Engineer: The surface this nanobody covers is a patchwork of loops, helices and strand on a MaoC-like domain-containing protein from Actinomycetota.

The target is: MRIEVTEEFIRSGSSAFGVDVAVHHDRNAAQAAGLRHIIMSTPHLSALMEAVVVSTFGGRVRDLRISMIRPVFAGTTVEIDVAQTHAGWAVTMTDVEQPDRALCAAACS

The starting nanobody, numbered sequentially, is: QVQLVESGGGLVQAGDSLRLSCAASGRTISTYTVAWFRQAPGKEREFVAAIIGIGGSTYYADSVRGRFTISKDNAKNTVNLRMNSLKSEDTAIYYCAATLDNYPFLVRRPLFYQYWGQGTQVTVSS

Folding the sequences together gives this model.
Amino acid sequence: MRIEVTEEFIRSGSSAFGVDVAVHHDRNAAQAAGLRHIIMSTPHLSALMEAVVVSTFGGRVRDLRISMIRPVFAGTTVEIDVAQTHAGWAVTMTDVEQPDRALCAAACS
Amino acid sequence: QVQLVESGGGLVQAGDSLRLSCAASGRTISTYTVAWFRQAPGKEREFVAAIIGIGGSTYYADSVRGRFTISKDNAKNTVNLRMNSLKSEDTAIYYCAATLDNYPFLVRRPLFYQYWGQGTQVTVSS
Repeated sequence: MRIEVTEEFIRSGSSAFGVDVAVHHDRNAAQAAGLRHIIMSTPHLSALMEAVVVSTFGGRVRDLRISMIRPVFAGTTVEIDVAQTHAGWAVTMTDVEQPDRALCAAACS
Repeated sequence: QVQLVESGGGLVQAGDSLRLSCAASGRTISTYTVAWFRQAPGKEREFVAAIIGIGGSTYYADSVRGRFTISKDNAKNTVNLRMNSLKSEDTAIYYCAATLDNYPFLVRRPLFYQYWGQGTQVTVSS
């Protein structure tokens, strides 16, 4: 699945999960933290990956564990891939411009 | 929605140990990233230690590595900082901070944290 990560997508997701940290809302604050742009918040990414698993395989997702590897910046187009495993599902998000480098990954059952 | 209260500070002598505790209320903090920062008089707030919410990886400032240990107690909904071999340079107000974000490369930045405690004083005399 491909998703365009816009500023509005990031801000609305952060607001929906009550993540009130400036690196998700304010480009100047993100730059002060050494980031070139605002980034997606962890609860938003977790919810997105769970939704992709449910839409692909159905059923319920338990014990989703996300690893934050690289920032998911505003202006990025991401690819989300889901694979079934012995314990459940593995989910990987990549930048379509850098497909050999994971941005985040999750495992769930 | 999360409230943090630090405890365990006090006056000790160089070489002593202390254990700070950060008690959370309002929500369970098992998936939160929690950090300790400290601020000495006339200095900026500095990073001490962090524990990532998911996965539990720990990070330390170089000045405390090998002396301080951060850990979670999910049963008590607390995060602890065990401070061994205390030095006069460790004298500061220690603050607990928490966020739902789990970005390891941001744990050292105060602006990464959404919730903050009131602080607890640690004074180390020579």

Analyst: Most of the contact comes from CDR3, with a little from CDR2. All structures and effects here are computed by comparing modelled interfaces, and none is measured. Each round mutates the template, the best nanobody so far.

Engineer: What about L100F with L111F, both in CDR3? L100 rests on the target's P43, and L111 grazes its V21, V23, A29 and A33.

Analyst: The pair is a predicted loss. F100 reaches V19 as well as P43, and F111 settles against V23 and A33, but the binder's Q114 loses V19. The larger rings may displace a useful neighbour.

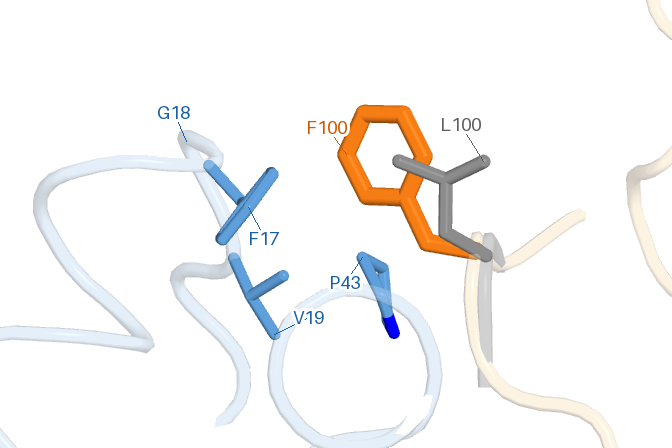
L100F beside target V19 and P43, with the old side chain gray, the new one orange and target residues blue. In every panel, a dashed line is a polar contact in that particular model; the text counts only contacts that most of the models share.

Engineer: And Y103S with Q114T? In CDR3, Y103 lies against the target's I39 and M68 and hydrogen-bonds to the M40 backbone. Q114 touches V19 and D20 and bonds to the G18 and D20 backbone.

Analyst: Predicted affinity decreases sharply, and no reliable binding arrangement emerges. Both replacements are shorter and probably cannot reach the old partners.

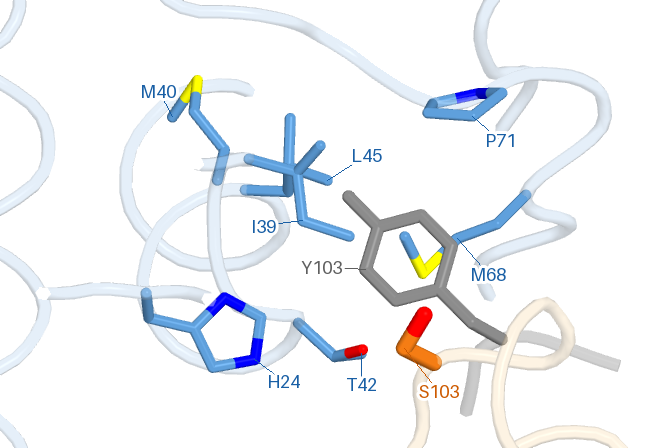
Y103S with target I39, M40 and M68.

Engineer: Take L100M with N102Y. L100 meets the target's P43, while N102 touches T42 and bonds to it through its own backbone.

Analyst: This is predicted to impair binding. Y102 keeps that bond and adds M68, while M100 trades P43 for V19. The binder's I54 leaves R65, and Q114 swaps D20 for V21, suggesting that the whole nanobody shifts.

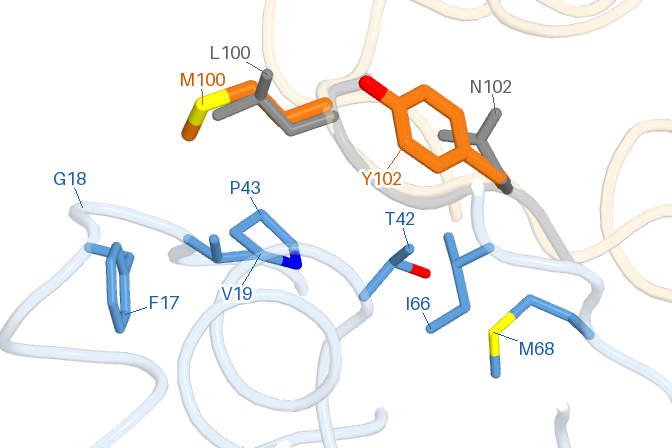
L100M and N102Y with target V19, T42, P43 and M68.

Engineer: In CDR2, what do G53W and I54S do? G53 has no lasting contact, and I54 leans on the target's R65.

Analyst: Predicted binding is essentially unchanged, so the template stays. W53 finds no steady partner and S54 only brushes R65, while Q114 gains a bond to D20 and loses V19. The isoleucine's contact seems to matter little.

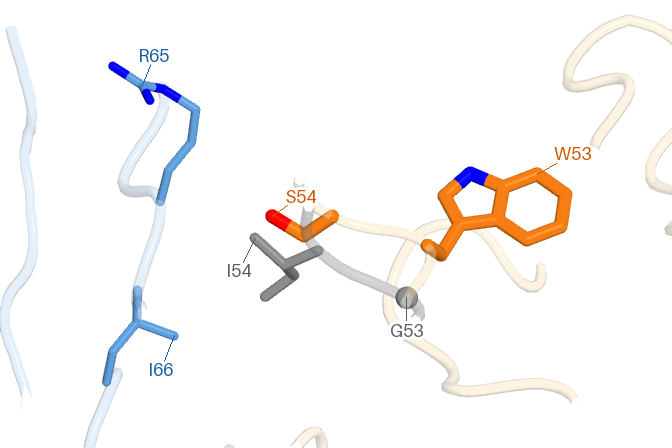
I54S and G53W with target R65 and I66.

Engineer: How about I54L with D101E? I54 has its R65 contact. D101, in CDR3, sits against the target's H24 and S41 and hydrogen-bonds to H24 and to T42's side chain and backbone.

Analyst: The variant is predicted to bind far more weakly. E101 keeps those bonds and adds V19, and L54 moves to I66, but Q114 loses V19 and D20. Glutamate's extra carbon may preserve the local bonds by pushing the rest of the loop out of place.

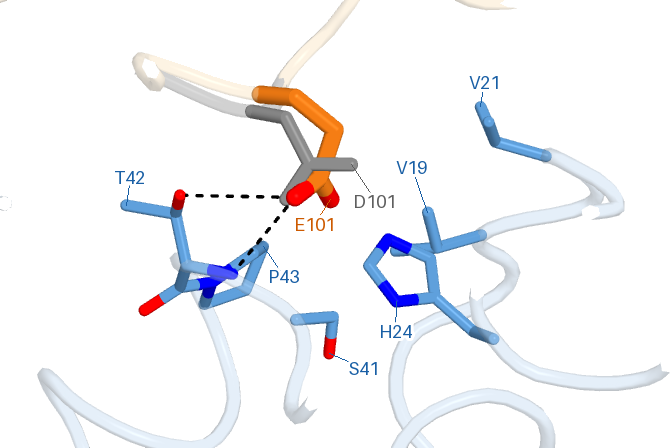
D101E with target V19, H24, S41 and T42.

Engineer: Suppose the same positions, facing the target's R65 and its H24, S41 and T42, take I54V and D101Y.

Analyst: That is a large predicted loss, with no dependable placement. Tyrosine probably fits poorly where a compact carboxylate accepts hydrogen bonds, though valine's share is unknown.

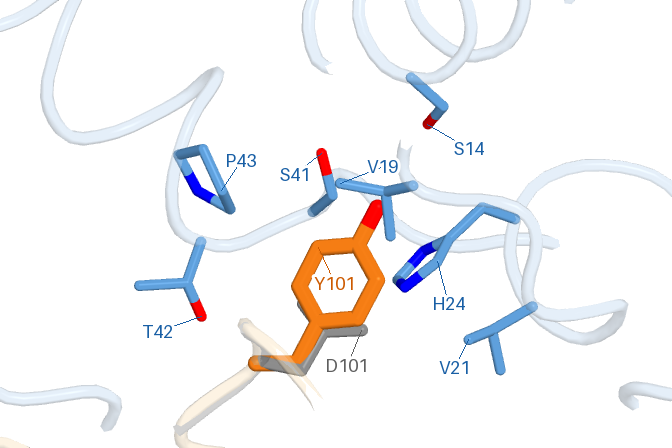
D101Y laid onto the template's pose, with target H24, S41 and T42.

Engineer: What of N102T with F112W? N102 touches and bonds to the target's T42, and F112, also in CDR3, skims V21.

Analyst: Predicted affinity falls steeply. T102 keeps the backbone bond but no longer nestles against T42. W112 meets V23 and H24, while D101 loses S41 and Q114 its bond to the D20 backbone. The bulky indole may disturb the neighbourhood of H24, or threonine may reshape the loop.

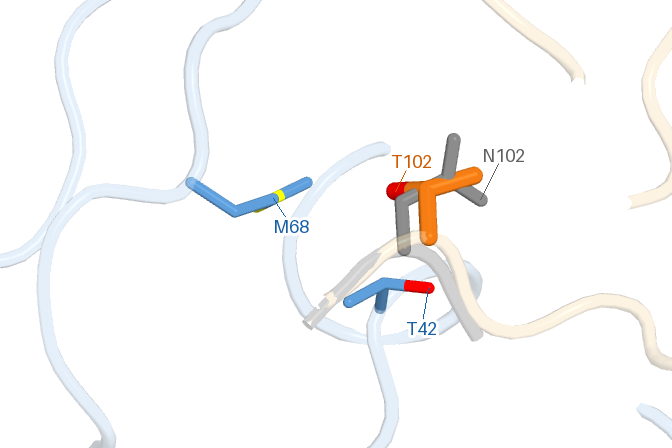
N102T with target T42 and M68.

Engineer: Consider L100N with F105V. L100 contacts the target's P43, and F105 lies across R70 and P71.

Analyst: These mutations are predicted to impair binding severely. N100 still meets P43, but V105 has no stable partner. Y103 picks up P71 and Q114 picks up V21, while D101 loosens against H24 and S41. A flat ring suits proline and arginine surfaces, and valine is probably too short to replace it.

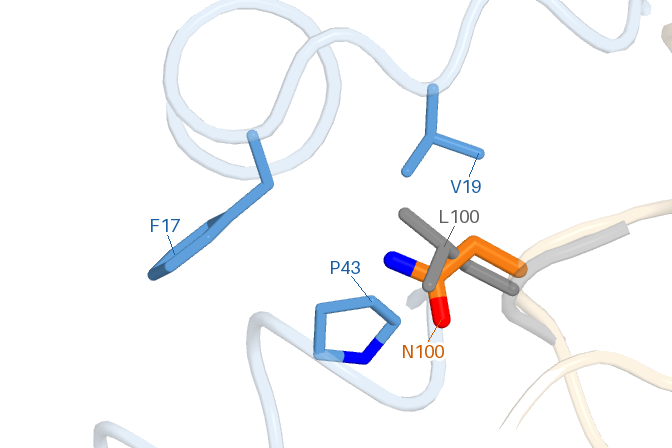
L100N with target V19 and P43.

Engineer: And R109L with L111I, in CDR3? R109 hardly reaches the target's A33, and L111 lightly touches V21, V23, A29 and A33.

Analyst: This is a predicted gain, and both mutations enter the template. L109 sits against A33 and I111 against A29, although D101 loses its bond to the T42 side chain. Aliphatic side chains plausibly suit these exposed helical alanines, but neither mutation can take the credit alone.

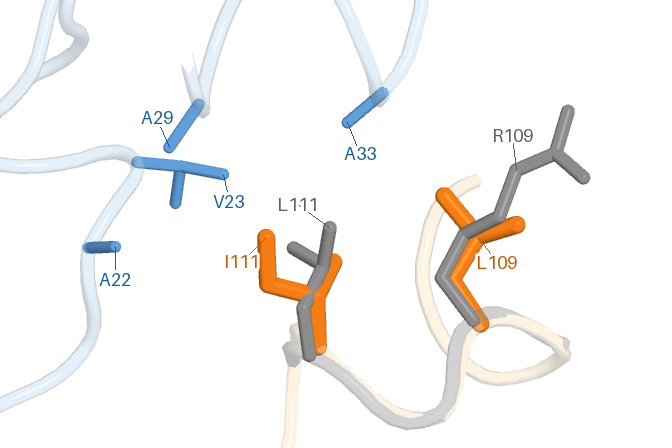
L111I and R109L with target V23, A29 and A33.

Engineer: What happens with I54S and L100P? In this template I54 touches the target's R65, and L100 touches V19 and P43.

Analyst: The design is predicted to bind more tightly, so both are carried forward. S54 now touches I66 and hydrogen-bonds to its backbone, P100 keeps V19 and P43, and D101 regains its T42 bond. Proline may stiffen the loop without adding bulk. Serine made no such bond in the earlier, neutral round, so its role probably depends on context.

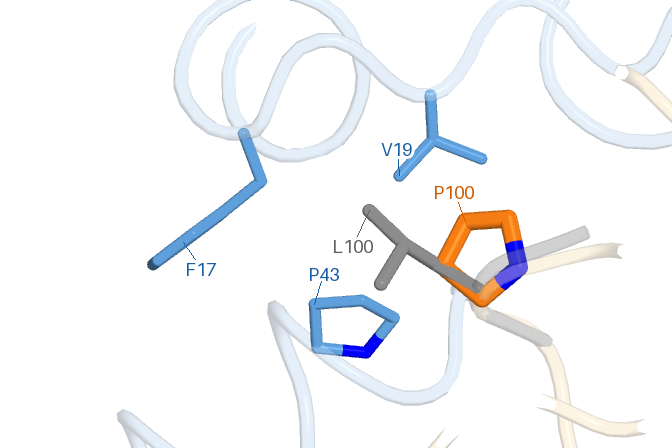
L100P with target V19 and P43.

Engineer: Then Y103S with L109F? Y103 engages the target's I39, M40 and M68, and L109 covers A33.

Analyst: Predicted affinity decreases greatly. S103 only grazes T42 and M68, and F109 scarcely meets A33. Both rounds with serine at 103 fare badly, which suggests the ring matters, though each includes another mutation.

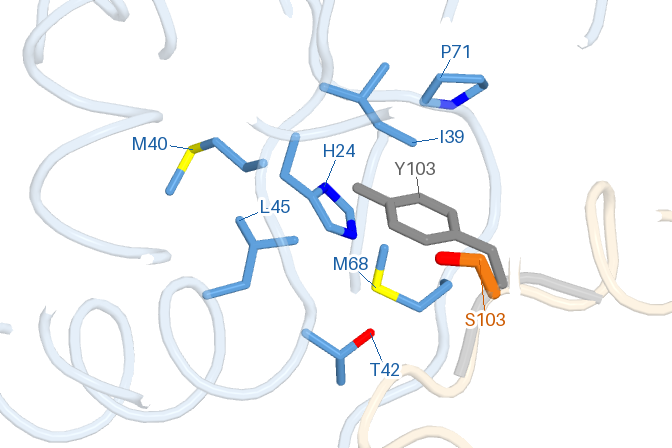
Y103S with target I39, M40, T42 and M68.

Engineer: How do D101F and F105A fare? D101 bonds to the target's H24 and T42, and F105 covers R70 and P71.

Analyst: They bring a heavy predicted loss, and the modelled position is too uncertain to give contacts. Phenylalanine cannot make aspartate's hydrogen bonds and alanine offers little surface, so either could be responsible.

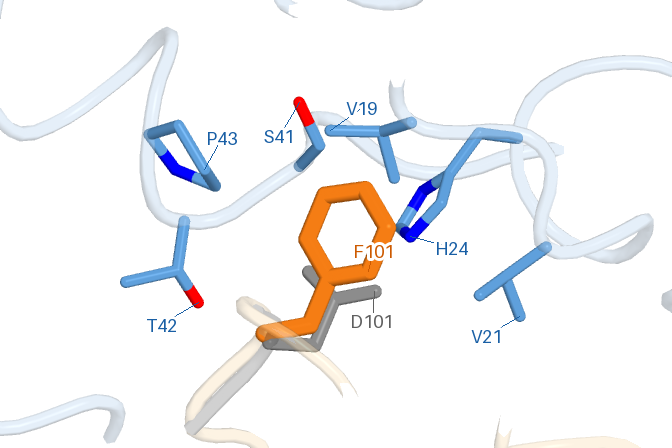
D101F laid onto the template's pose, with target H24, S41 and T42.

Engineer: What about N102K with F105R, where N102 adjoins the target's T42 and F105 its R70 and P71?

Analyst: Binding is predicted to be much weaker, again without a trustworthy arrangement. Both are long and positively charged, and R105 might be repelled by the target's R70.

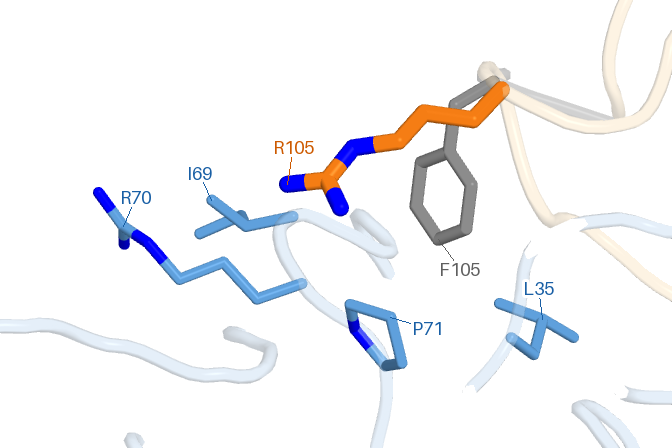
F105R laid onto the template's pose, with target R70 and P71.

Engineer: Take S54T with Y103H. S54 touches and bonds to the target's I66, while Y103 meets I39 and M68 and bonds to M40.

Analyst: Predicted affinity decreases. T54 keeps the backbone bond but loses the snug fit to I66. H103 retains tyrosine's partners, adds S41 and T42, and bonds to T42, while D101 loses its bond to that side chain. Histidine may compete with D101, or simply cover the hydrophobic residues less well.

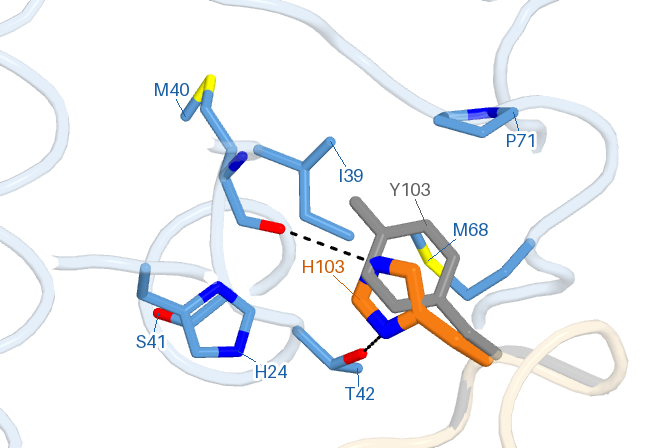
Y103H with target I39, M40, S41, T42 and M68.

Engineer: And L109R with Q114R? L109 lies on the target's A33. Q114 touches V19 and D20 and bonds to the G18 backbone and to D20's backbone and side chain.

Analyst: The pair is predicted to impair binding strongly. R109 touches A33 and bonds to the A32 and A33 backbone. R114 forms a salt bridge with D20 but gives up G18 and V19, and D101 loses its T42 side-chain bond. Exposed charge pairs often gain little because water competes for them, so this one may not replace glutamine's fit.

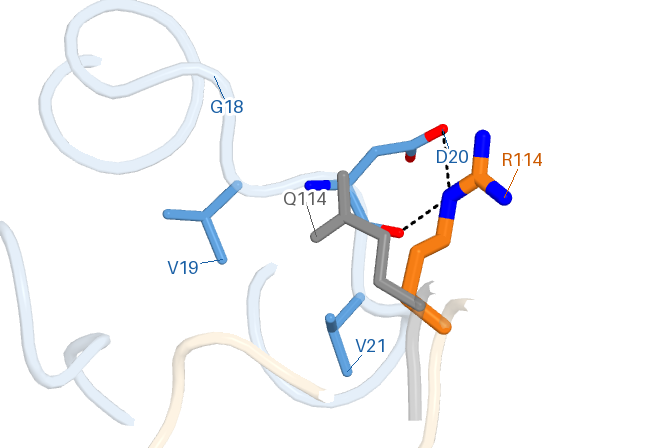
Q114R with target G18, V19 and D20.

Engineer: What about S54T with D101Y? S54 bonds to the target's I66, and D101 to its H24 and T42.

Analyst: A large predicted loss follows, with no credible placement. S54T costs less when paired with Y103H, so tyrosine is the likelier cause, consistent with the other aromatic variants at 101.

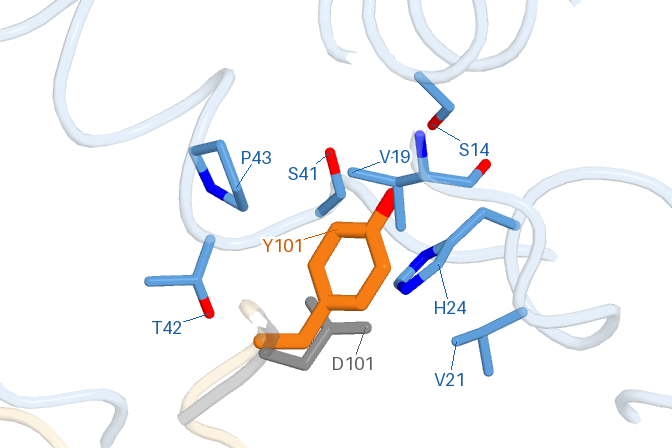
D101Y laid onto the template's pose, with target H24, S41 and T42.

Engineer: Which design is best overall?

Analyst: The template carrying I54S, L100P, R109L and L111I. It is predicted to bind far more tightly than the start, and its modelled interface is confident.

Its sequence is: QVQLVESGGGLVQAGDSLRLSCAASGRTISTYTVAWFRQAPGKEREFVAAIIGSGGSTYYADSVRGRFTISKDNAKNTVNLRMNSLKSEDTAIYYCAATPDNYPFLVRLPIFYQYWGQGTQVTVSS

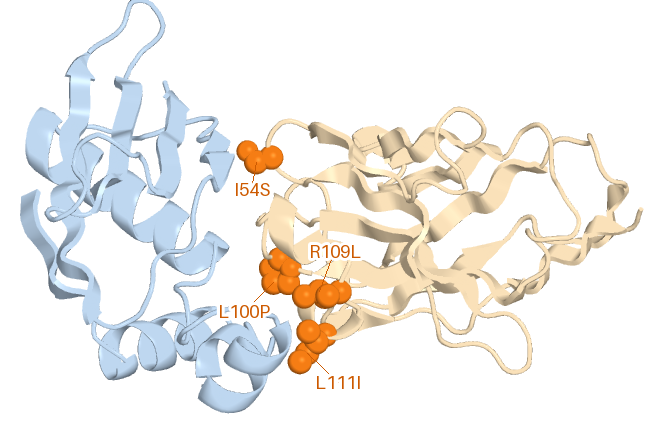
The final complex, with the target pale blue, the binder pale orange and the side chains that differ from the start as orange spheres.

Engineer: So what does this target want from a binder?

Analyst: The predictions favor a CDR3 with a short acidic D101 bonding to the target's H24 and T42, and N102 alongside T42. They favor aromatic rings in Y103, against I39 and M68, and F105, against R70 and P71. The binder's P104 and L106 add nonpolar contact with M68 and L35, and a neutral, polar Q114 reaches the G18 to D20 loop.

Around that core, they favor a compact P100 at the target's V19 and P43, aliphatic L109 and I111 toward the helix carrying A29 and A33, and a small S54 at the I66 backbone. They disfavor longer or aromatic side chains at 101, shrinking 103 or 105, and positive charges at 102, 105, 109 or 114. Because the mutations come in pairs, these preferences are inferences, but new contacts repeatedly accompany predicted losses when existing ones give way.